A nanobody against 7,8-dihydroneopterin aldolase

The target was 7,8-dihydroneopterin aldolase, a folate biosynthesis enzyme, from Muribaculaceae. The site spanned several strands and the loops and helices beside them.

Target sequence: MKLTVSVDRMRLFARHGVSGQERRTGNLFEVSLTVSCPGAIEGAEADDLAHTVSYADLTELIRSEMSVPSQLIEHVAWRIARRVVADFPAVDAGSVTVSKLTPPCGAEMAAASVTLRWP

Starting nanobody: QVQLVESGGGLVQAGGSLRLSCAASERLSSFAFMGWFRQAPGKEREFVAAIVIDNGITDYADSVKGRFTISRDNNKNTISLQMNSLKPEDTAVYYCAAQLKKDAYQPGPDARHWGQGTQVTVSS

Here is the predicted structure of the unmutated complex.
Amino acid sequence: MKLTVSVDRMRLFARHGVSGQERRTGNLFEVSLTVSCPGAIEGAEADDLAHTVSYADLTELIRSEMSVPSQLIEHVAWRIARRVVADFPAVDAGSVTVSKLTPPCGAEMAAASVTLRWP
Amino acid sequence: QVQLVESGGGLVQAGGSLRLSCAASERLSSFAFMGWFRQAPGKEREFVAAIVIDNGITDYADSVKGRFTISRDNNKNTISLQMNSLKPEDTAVYYCAAQLKKDAYQPGPDARHWGQGTQVTVSS
């Protein structure tokens, strides 16, 4: 039996980008985070929040890391993943996608995205 | 055509407060985000605060965190910026900005609508 907890397409305004102007003006982003929590089965069975990973805690983690500007969106994805591993020892695997909406390029596209999976 | 009109700027002593307002020509629910930017003389325009309209998530520049609060009023189709503990360094023209939901996924370097700006001057 496998339990995952997800935050799907959380929309944020954030200041990530290679150019200084891009970081000063910001962009819309979407973040999705899925984590695998084998130990959370016991919490789900017992109706016990103390033994689970809360999506509210994941949401606040995402908001916090996204509020710190980076040049590379893969760096902010890395920071999110590292904090998940550090703050939630029950998590053994995960996937984070950071999508920049309306990327500053000439091509028509919905977003530019980076996905980091671990282990 | 989206129109954004700022108001509430003025002259204030250091440590004082001002409240800026931005009235939108469309319902707030049409926007993906709205926000405030500022430009001091001789400097580039910089981010101050933003709010994602549908979920209420906000972001602030480090220089204004804890002093400024962005909010929205759906009944008046406005957003506001409450500015407390003002410093001379906050002196700038403040601009309202917005991006429509239909443009959230559109390509291009600048899909934003801008107001004309309102002057905020903080004297020491």

All structures here were computed, so every effect on binding is a prediction, not a measurement. Numbering is sequential along each chain rather than by an antibody scheme.

At the start, the nanobody's framework met target Phe13, Arg15, Arg24 and Thr25, CDR2 lay along the target's Met10 strand, and CDR3 reached toward target Leu101. Each design mutated the nanobody's parent sequence, meaning the best one so far.

The first design changed phenylalanine 33 to threonine and tyrosine 105 to tryptophan. Phe33 had packed on target Phe13 and Leu28, while Tyr105 hydrogen-bonded to target Arg11 and Glu30 and lay against Leu101 and Ala110. The pair was predicted to be very harmful. No reliable pose emerged, perhaps because threonine covered less hydrophobic surface or tryptophan was too bulky.

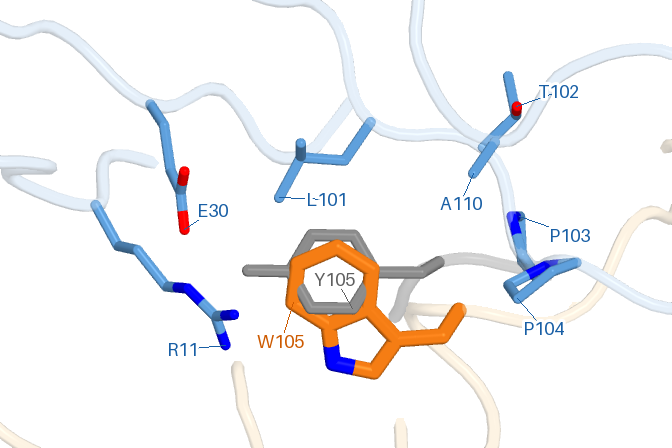
Tyrosine 105 to tryptophan near target Arg11, Glu30 and Leu101, with the old side chain gray, the new one orange and target residues blue. Throughout, dashed lines are the polar contacts of just the one model drawn; some don't hold up in repeat predictions, and the text doesn't count them.

Next came asparagine 55 to proline and glycine 108 to threonine. Asn55 had hydrogen-bonded to the target's Arg11 backbone, and Gly108 had no lasting contact. The modelled interaction got weaker and the placement uncertain. Proline cannot donate that hydrogen bond, and either mutation could have strained its loop.

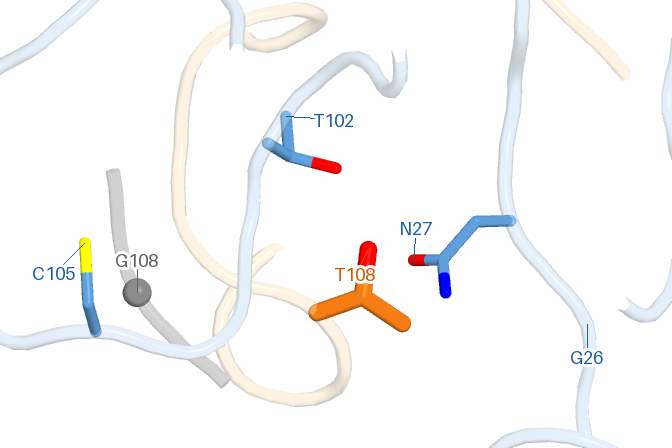
Glycine 108 to threonine, overlaid on the parent pose near target Asn27 and Thr102.

Phenylalanine 33 to leucine was paired with asparagine 55 to leucine, altering the contacts with target Phe13, Leu28 and the Arg11 backbone. This design was expected to be a much weaker binder. It found no dependable pose, possibly because leucine lacked the polar group of Asn55.

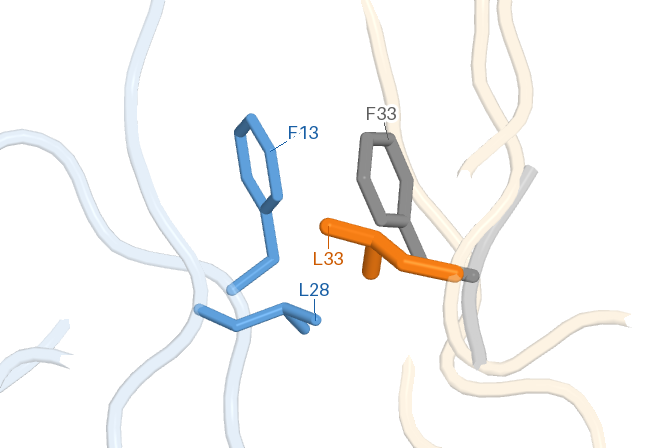
Phenylalanine 33 to leucine, overlaid on the parent pose beside target Phe13 and Leu28.

Another design took alanine 32 to tyrosine and arginine 112 to glutamine. Ala32 had grazed target Arg11 and Leu28, and Arg112 had hydrogen-bonded to the backbone of target Thr25 and Gly26. The mutations were predicted to be harmful. The pose was unresolved, but tyrosine may have crowded the interface, or glutamine fallen short of that backbone.

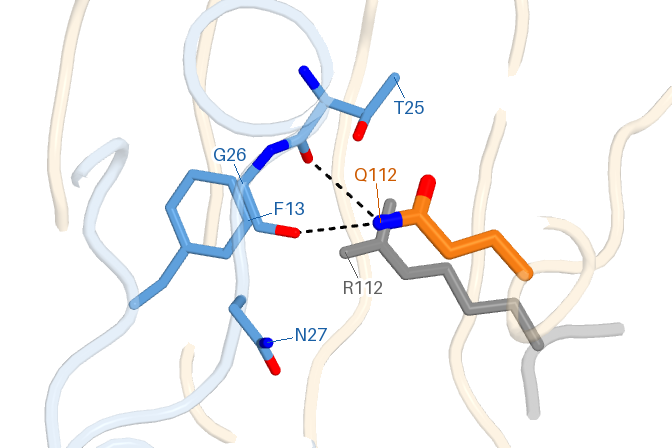
Arginine 112 to glutamine beside target Thr25 and Gly26.

Alanine 104 to leucine changed a CDR3 residue that had brushed target Leu28, Leu101 and Thr102. The modelled interaction got stronger, and this became the parent sequence. Leu104 made only light contact with target Arg11, Leu28 and Thr102, which did not clearly explain the gain.

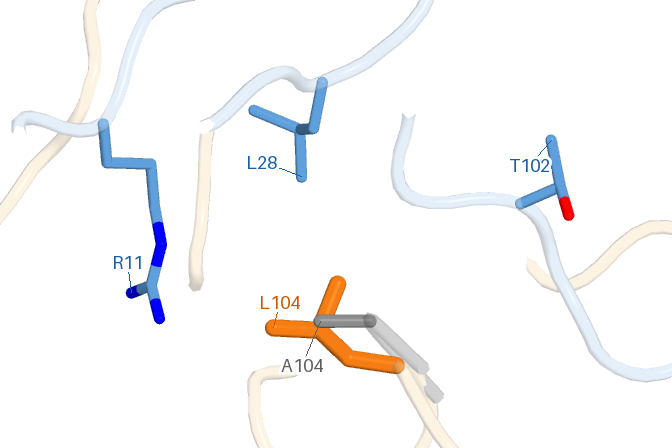
Alanine 104 to leucine among target Arg11, Leu28 and Thr102.

Leucine 104 to tryptophan then came with tyrosine 105 to methionine, whose ring now rested on target Ala110. Together they were predicted to be very harmful. The model could not place the nanobody reliably, and tryptophan may have outgrown the space around Leu104.

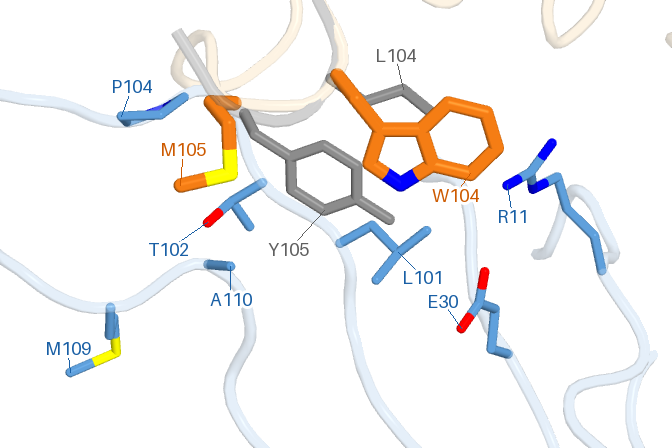
Leucine 104 to tryptophan and tyrosine 105 to methionine, overlaid on the parent pose near target Thr102 and Ala110.

Phenylalanine 33 to tryptophan and asparagine 55 to phenylalanine revisited the residues facing target Phe13, Leu28 and Arg11. A much weaker binder was expected. No clear pose formed, with added bulk and the missing Asn55 hydrogen bond both plausible causes.

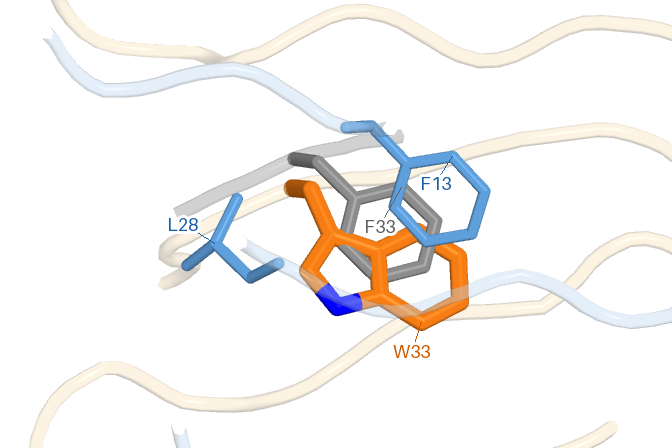
Phenylalanine 33 to tryptophan beside target Phe13 and Leu28.

Tyrosine 105 to glycine was combined with arginine 112 to tyrosine. Tyr105 had lain on target Ala110, while Arg112 packed on target Phe13 and bonded to the Thr25 and Gly26 backbone. The pair was predicted to be helpful and was carried forward. Gly105 formed backbone-to-backbone hydrogen bonds with target Leu101 and Met109, and Tyr112 kept the bonds of Arg112 while packing on Thr25. Nanobody Pro107 also settled on target Gly106, and nanobody Lys65 no longer sat near the like-charged target Arg15. Glycine probably let CDR3 approach more closely, though neither mutation was tested alone.

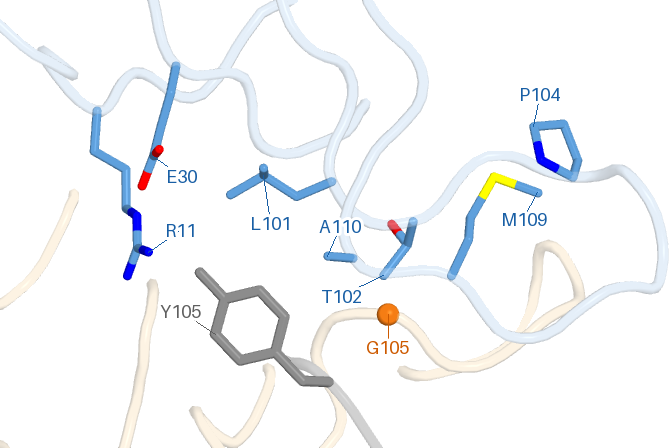
Tyrosine 105 to glycine near target Leu101, Met109 and Ala110.

In CDR2, asparagine 55 to serine accompanied isoleucine 57 to valine. Asn55 had bonded to the target's Arg11 backbone, and Ile57 had packed on target Met10 and Arg63. The modelled interaction got much weaker. No convincing pose remained, perhaps because the shorter side chains could not reach their partners.

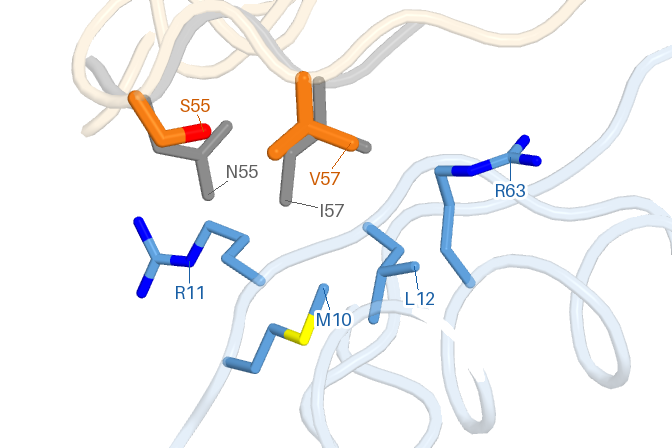
Asparagine 55 to serine and isoleucine 57 to valine near target Met10, Arg11 and Arg63.

Aspartate 59 to methionine and glycine 105 to valine changed residues that had formed a salt bridge with target Arg15 and backbone bonds with Leu101 and Met109, respectively. This was predicted to be very harmful. The pose became unreliable, plausibly because methionine carries no charge and branched valine hindered close backbone pairing.

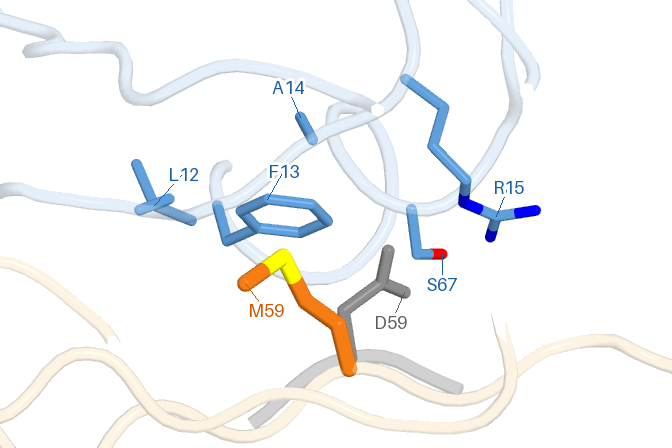
Aspartate 59 to methionine, overlaid on the parent pose near target Arg15.

Glutamine 106 to leucine went with proline 107 to valine. Gln106 had skimmed target Thr102, and Pro107 had packed on target Gly106, Ala107 and Glu108. The design was expected to be a far weaker binder. Its placement was uncertain, and losing the rigid proline may have loosened CDR3.

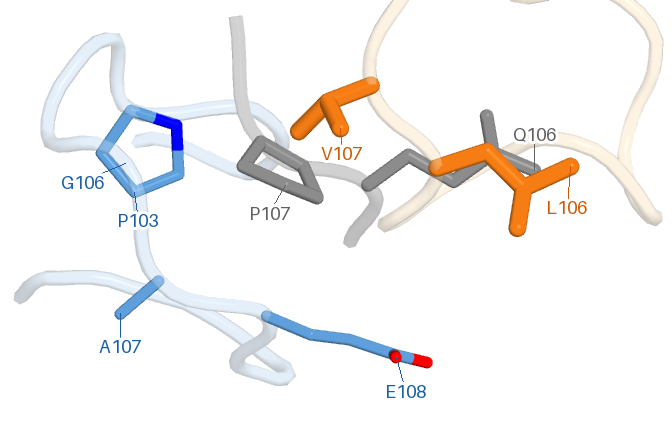
Glutamine 106 to leucine and proline 107 to valine, overlaid on the parent pose near target Gly106 and Glu108.

Lysine 101 to glutamate and glutamine 106 to lysine replaced a residue with no steady contact and one that only grazed target Thr102. The modelled interaction got stronger, and both joined the parent sequence. Glu101 formed a salt bridge with target Arg11, and Lys106 packed on target Glu108. Nanobody Leu104 now packed on target Leu28, and the Gly105 backbone bonded to target Thr102. Better charge matching was the likely reason, though each mutation's share was unknown.

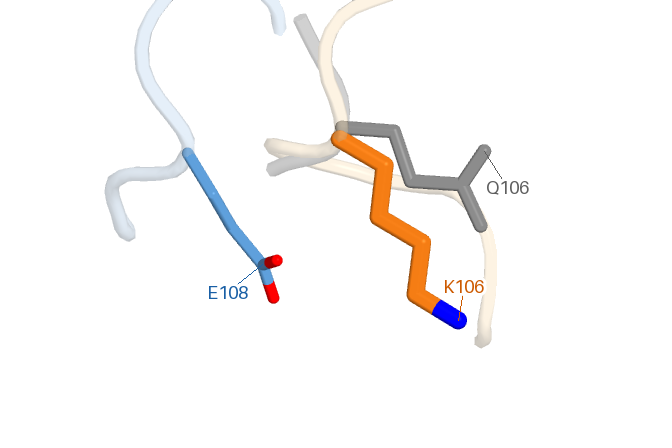
Glutamine 106 to lysine beside target Glu108.

Glutamine 99 to threonine altered a CDR3 residue hydrogen-bonded to target Thr102. It was predicted to be harmful. Thr99 made no steady contact and was probably too short. Nanobody Gly105 lost its bond to Thr102, and packing on target Leu28 and Thr25 lapsed at Phe33 and Tyr112. New contacts from nanobody Phe47, Leu104 and Gly108 apparently did not compensate.

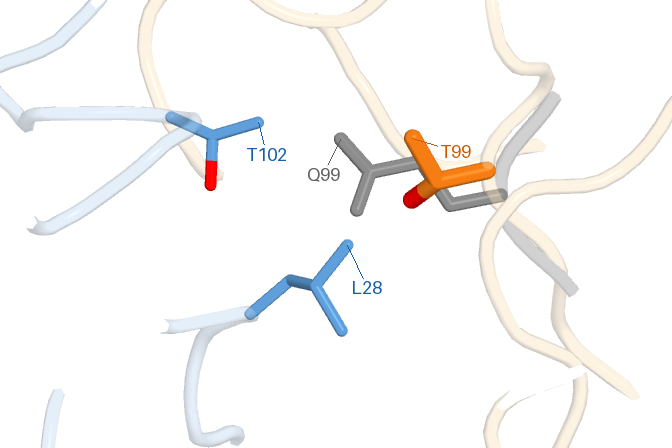
Glutamine 99 to threonine near target Leu28 and Thr102.

Glutamine 99 to glutamate was tried with glycine 105 to glutamate. Both had bonded to target Thr102, and Gly105 also to Leu101 and Met109. A much weaker binder was expected. Glu99 merely brushed target Leu28 and Thr102, and Glu105 kept only the Met109 bond. Nanobody Leu104 gained packing on Thr102, while Tyr112 lost it on Thr25. The charged side chains probably disturbed the close fit of CDR3.

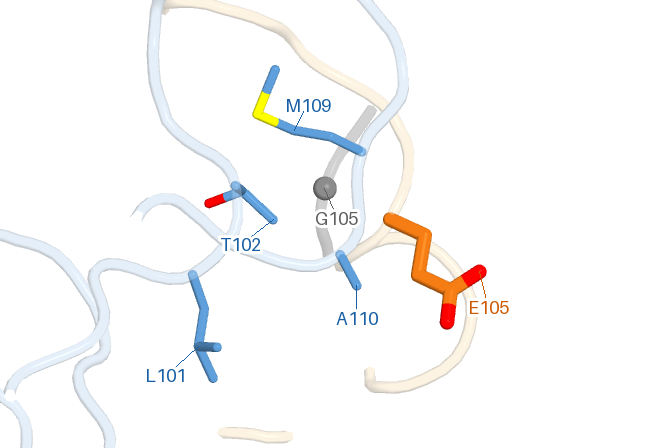
Glycine 105 to glutamate near target Leu101, Thr102 and Met109.

Leucine 104 to asparagine replaced a side chain packed on target Leu28. The modelled interaction got weaker. Asn104 only grazed the target, nanobody Gln99 lost its bond to target Thr102, and Gly105 lost those to Leu101 and Thr102. This suggested that leucine's hydrophobic packing had steadied the loop.

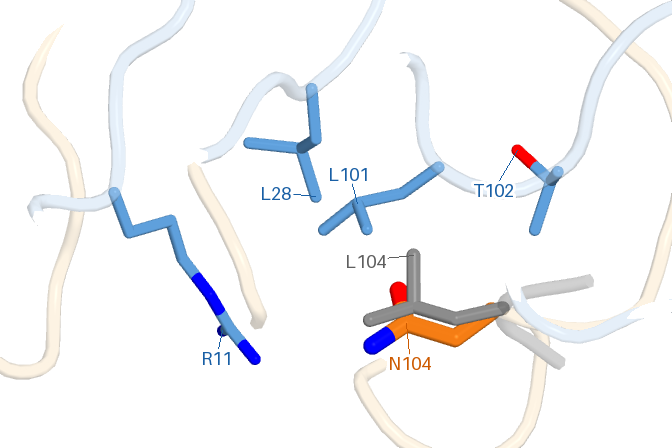
Leucine 104 to asparagine near target Leu28, Leu101 and Thr102.

Valine 52 to aspartate and glutamine 99 to valine affected packing on target Arg11 and Leu12 and the hydrogen bond to Thr102. They were predicted to be very harmful. No trustworthy pose resulted. Aspartate may have buried a charge, and valine's side chain cannot hydrogen-bond.

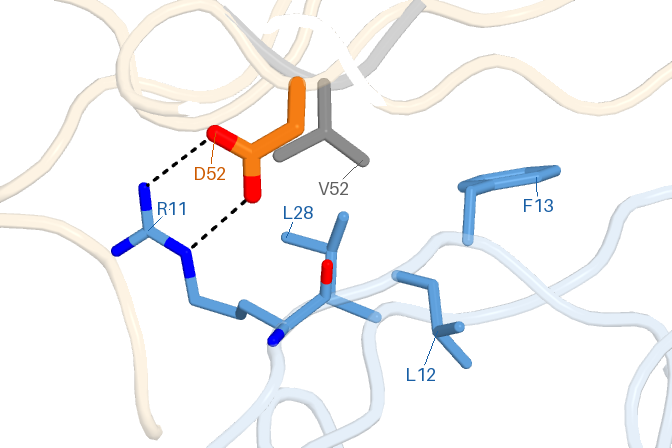
Valine 52 to aspartate beside target Arg11 and Leu12.

Phenylalanine 33 to glutamine came with aspartate 54 to phenylalanine. Phe33 had packed on target Phe13 and Leu28, and Asp54 had formed a salt bridge with target Arg11. The pair was predicted to be harmless but no real gain, so the parent sequence stayed. Gln33 kept the packing, suggesting that a ring was not essential there, while Phe54 had no steady contact. Nanobody Glu101 also lost its salt bridge, Gly105 lost its bond to target Leu101, and Gln99 switched from target Thr102 to Asn27. Added Leu104 packing on target Leu101 and Thr102 may have offset the losses.

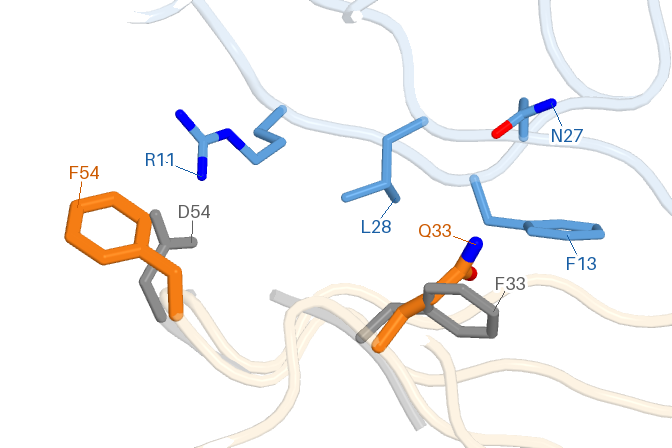
Phenylalanine 33 to glutamine and aspartate 54 to phenylalanine near target Arg11, Phe13 and Leu28.

The best design carried lysine 101 to glutamate, alanine 104 to leucine, tyrosine 105 to glycine, glutamine 106 to lysine and arginine 112 to tyrosine, all in CDR3. It had a confidently modelled interface and was expected to be a much stronger binder than the starting nanobody.

Best sequence: QVQLVESGGGLVQAGGSLRLSCAASERLSSFAFMGWFRQAPGKEREFVAAIVIDNGITDYADSVKGRFTISRDNNKNTISLQMNSLKPEDTAVYYCAAQLEKDLGKPGPDAYHWGQGTQVTVSS

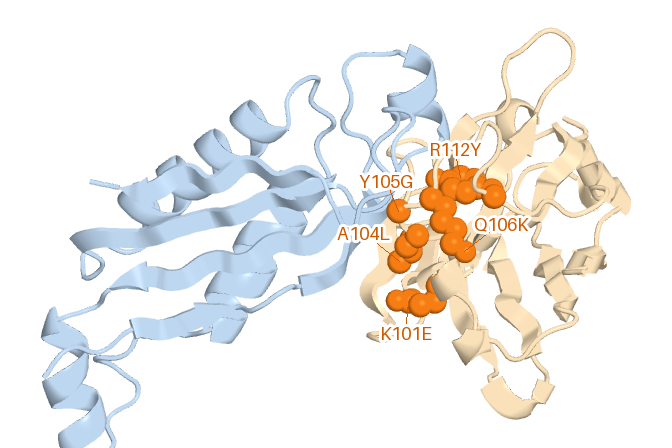
The final complex, with the target pale blue, the nanobody pale orange and the mutated side chains as orange spheres.

Overall, the predictions favored a CDR3 lying close against the target's Leu101 to Met109 loop, with Gly105 pairing through its backbone, Pro107 packing alongside and Gln99 reaching target Thr102. They favored hydrophobic Leu104 on target Leu28 and Tyr112 on target Thr25. The preferred charges were acidic residues facing target Arg11 and Arg15, as at nanobody Glu101 and Asp59, and lysine near target Glu108. Nanobody Phe33, Phe47, Val52 and Ile57 covered the target's Met10 to Phe13 strand, with Asn55 bonding to its backbone.

The clearest things to avoid were a shorter side chain at nanobody position 99 and a small polar one at 104. Designs that replaced Asn55, Asp59 or Pro107, or gave Gly105 a side chain, were also predicted to bind more weakly, although each carried a second mutation.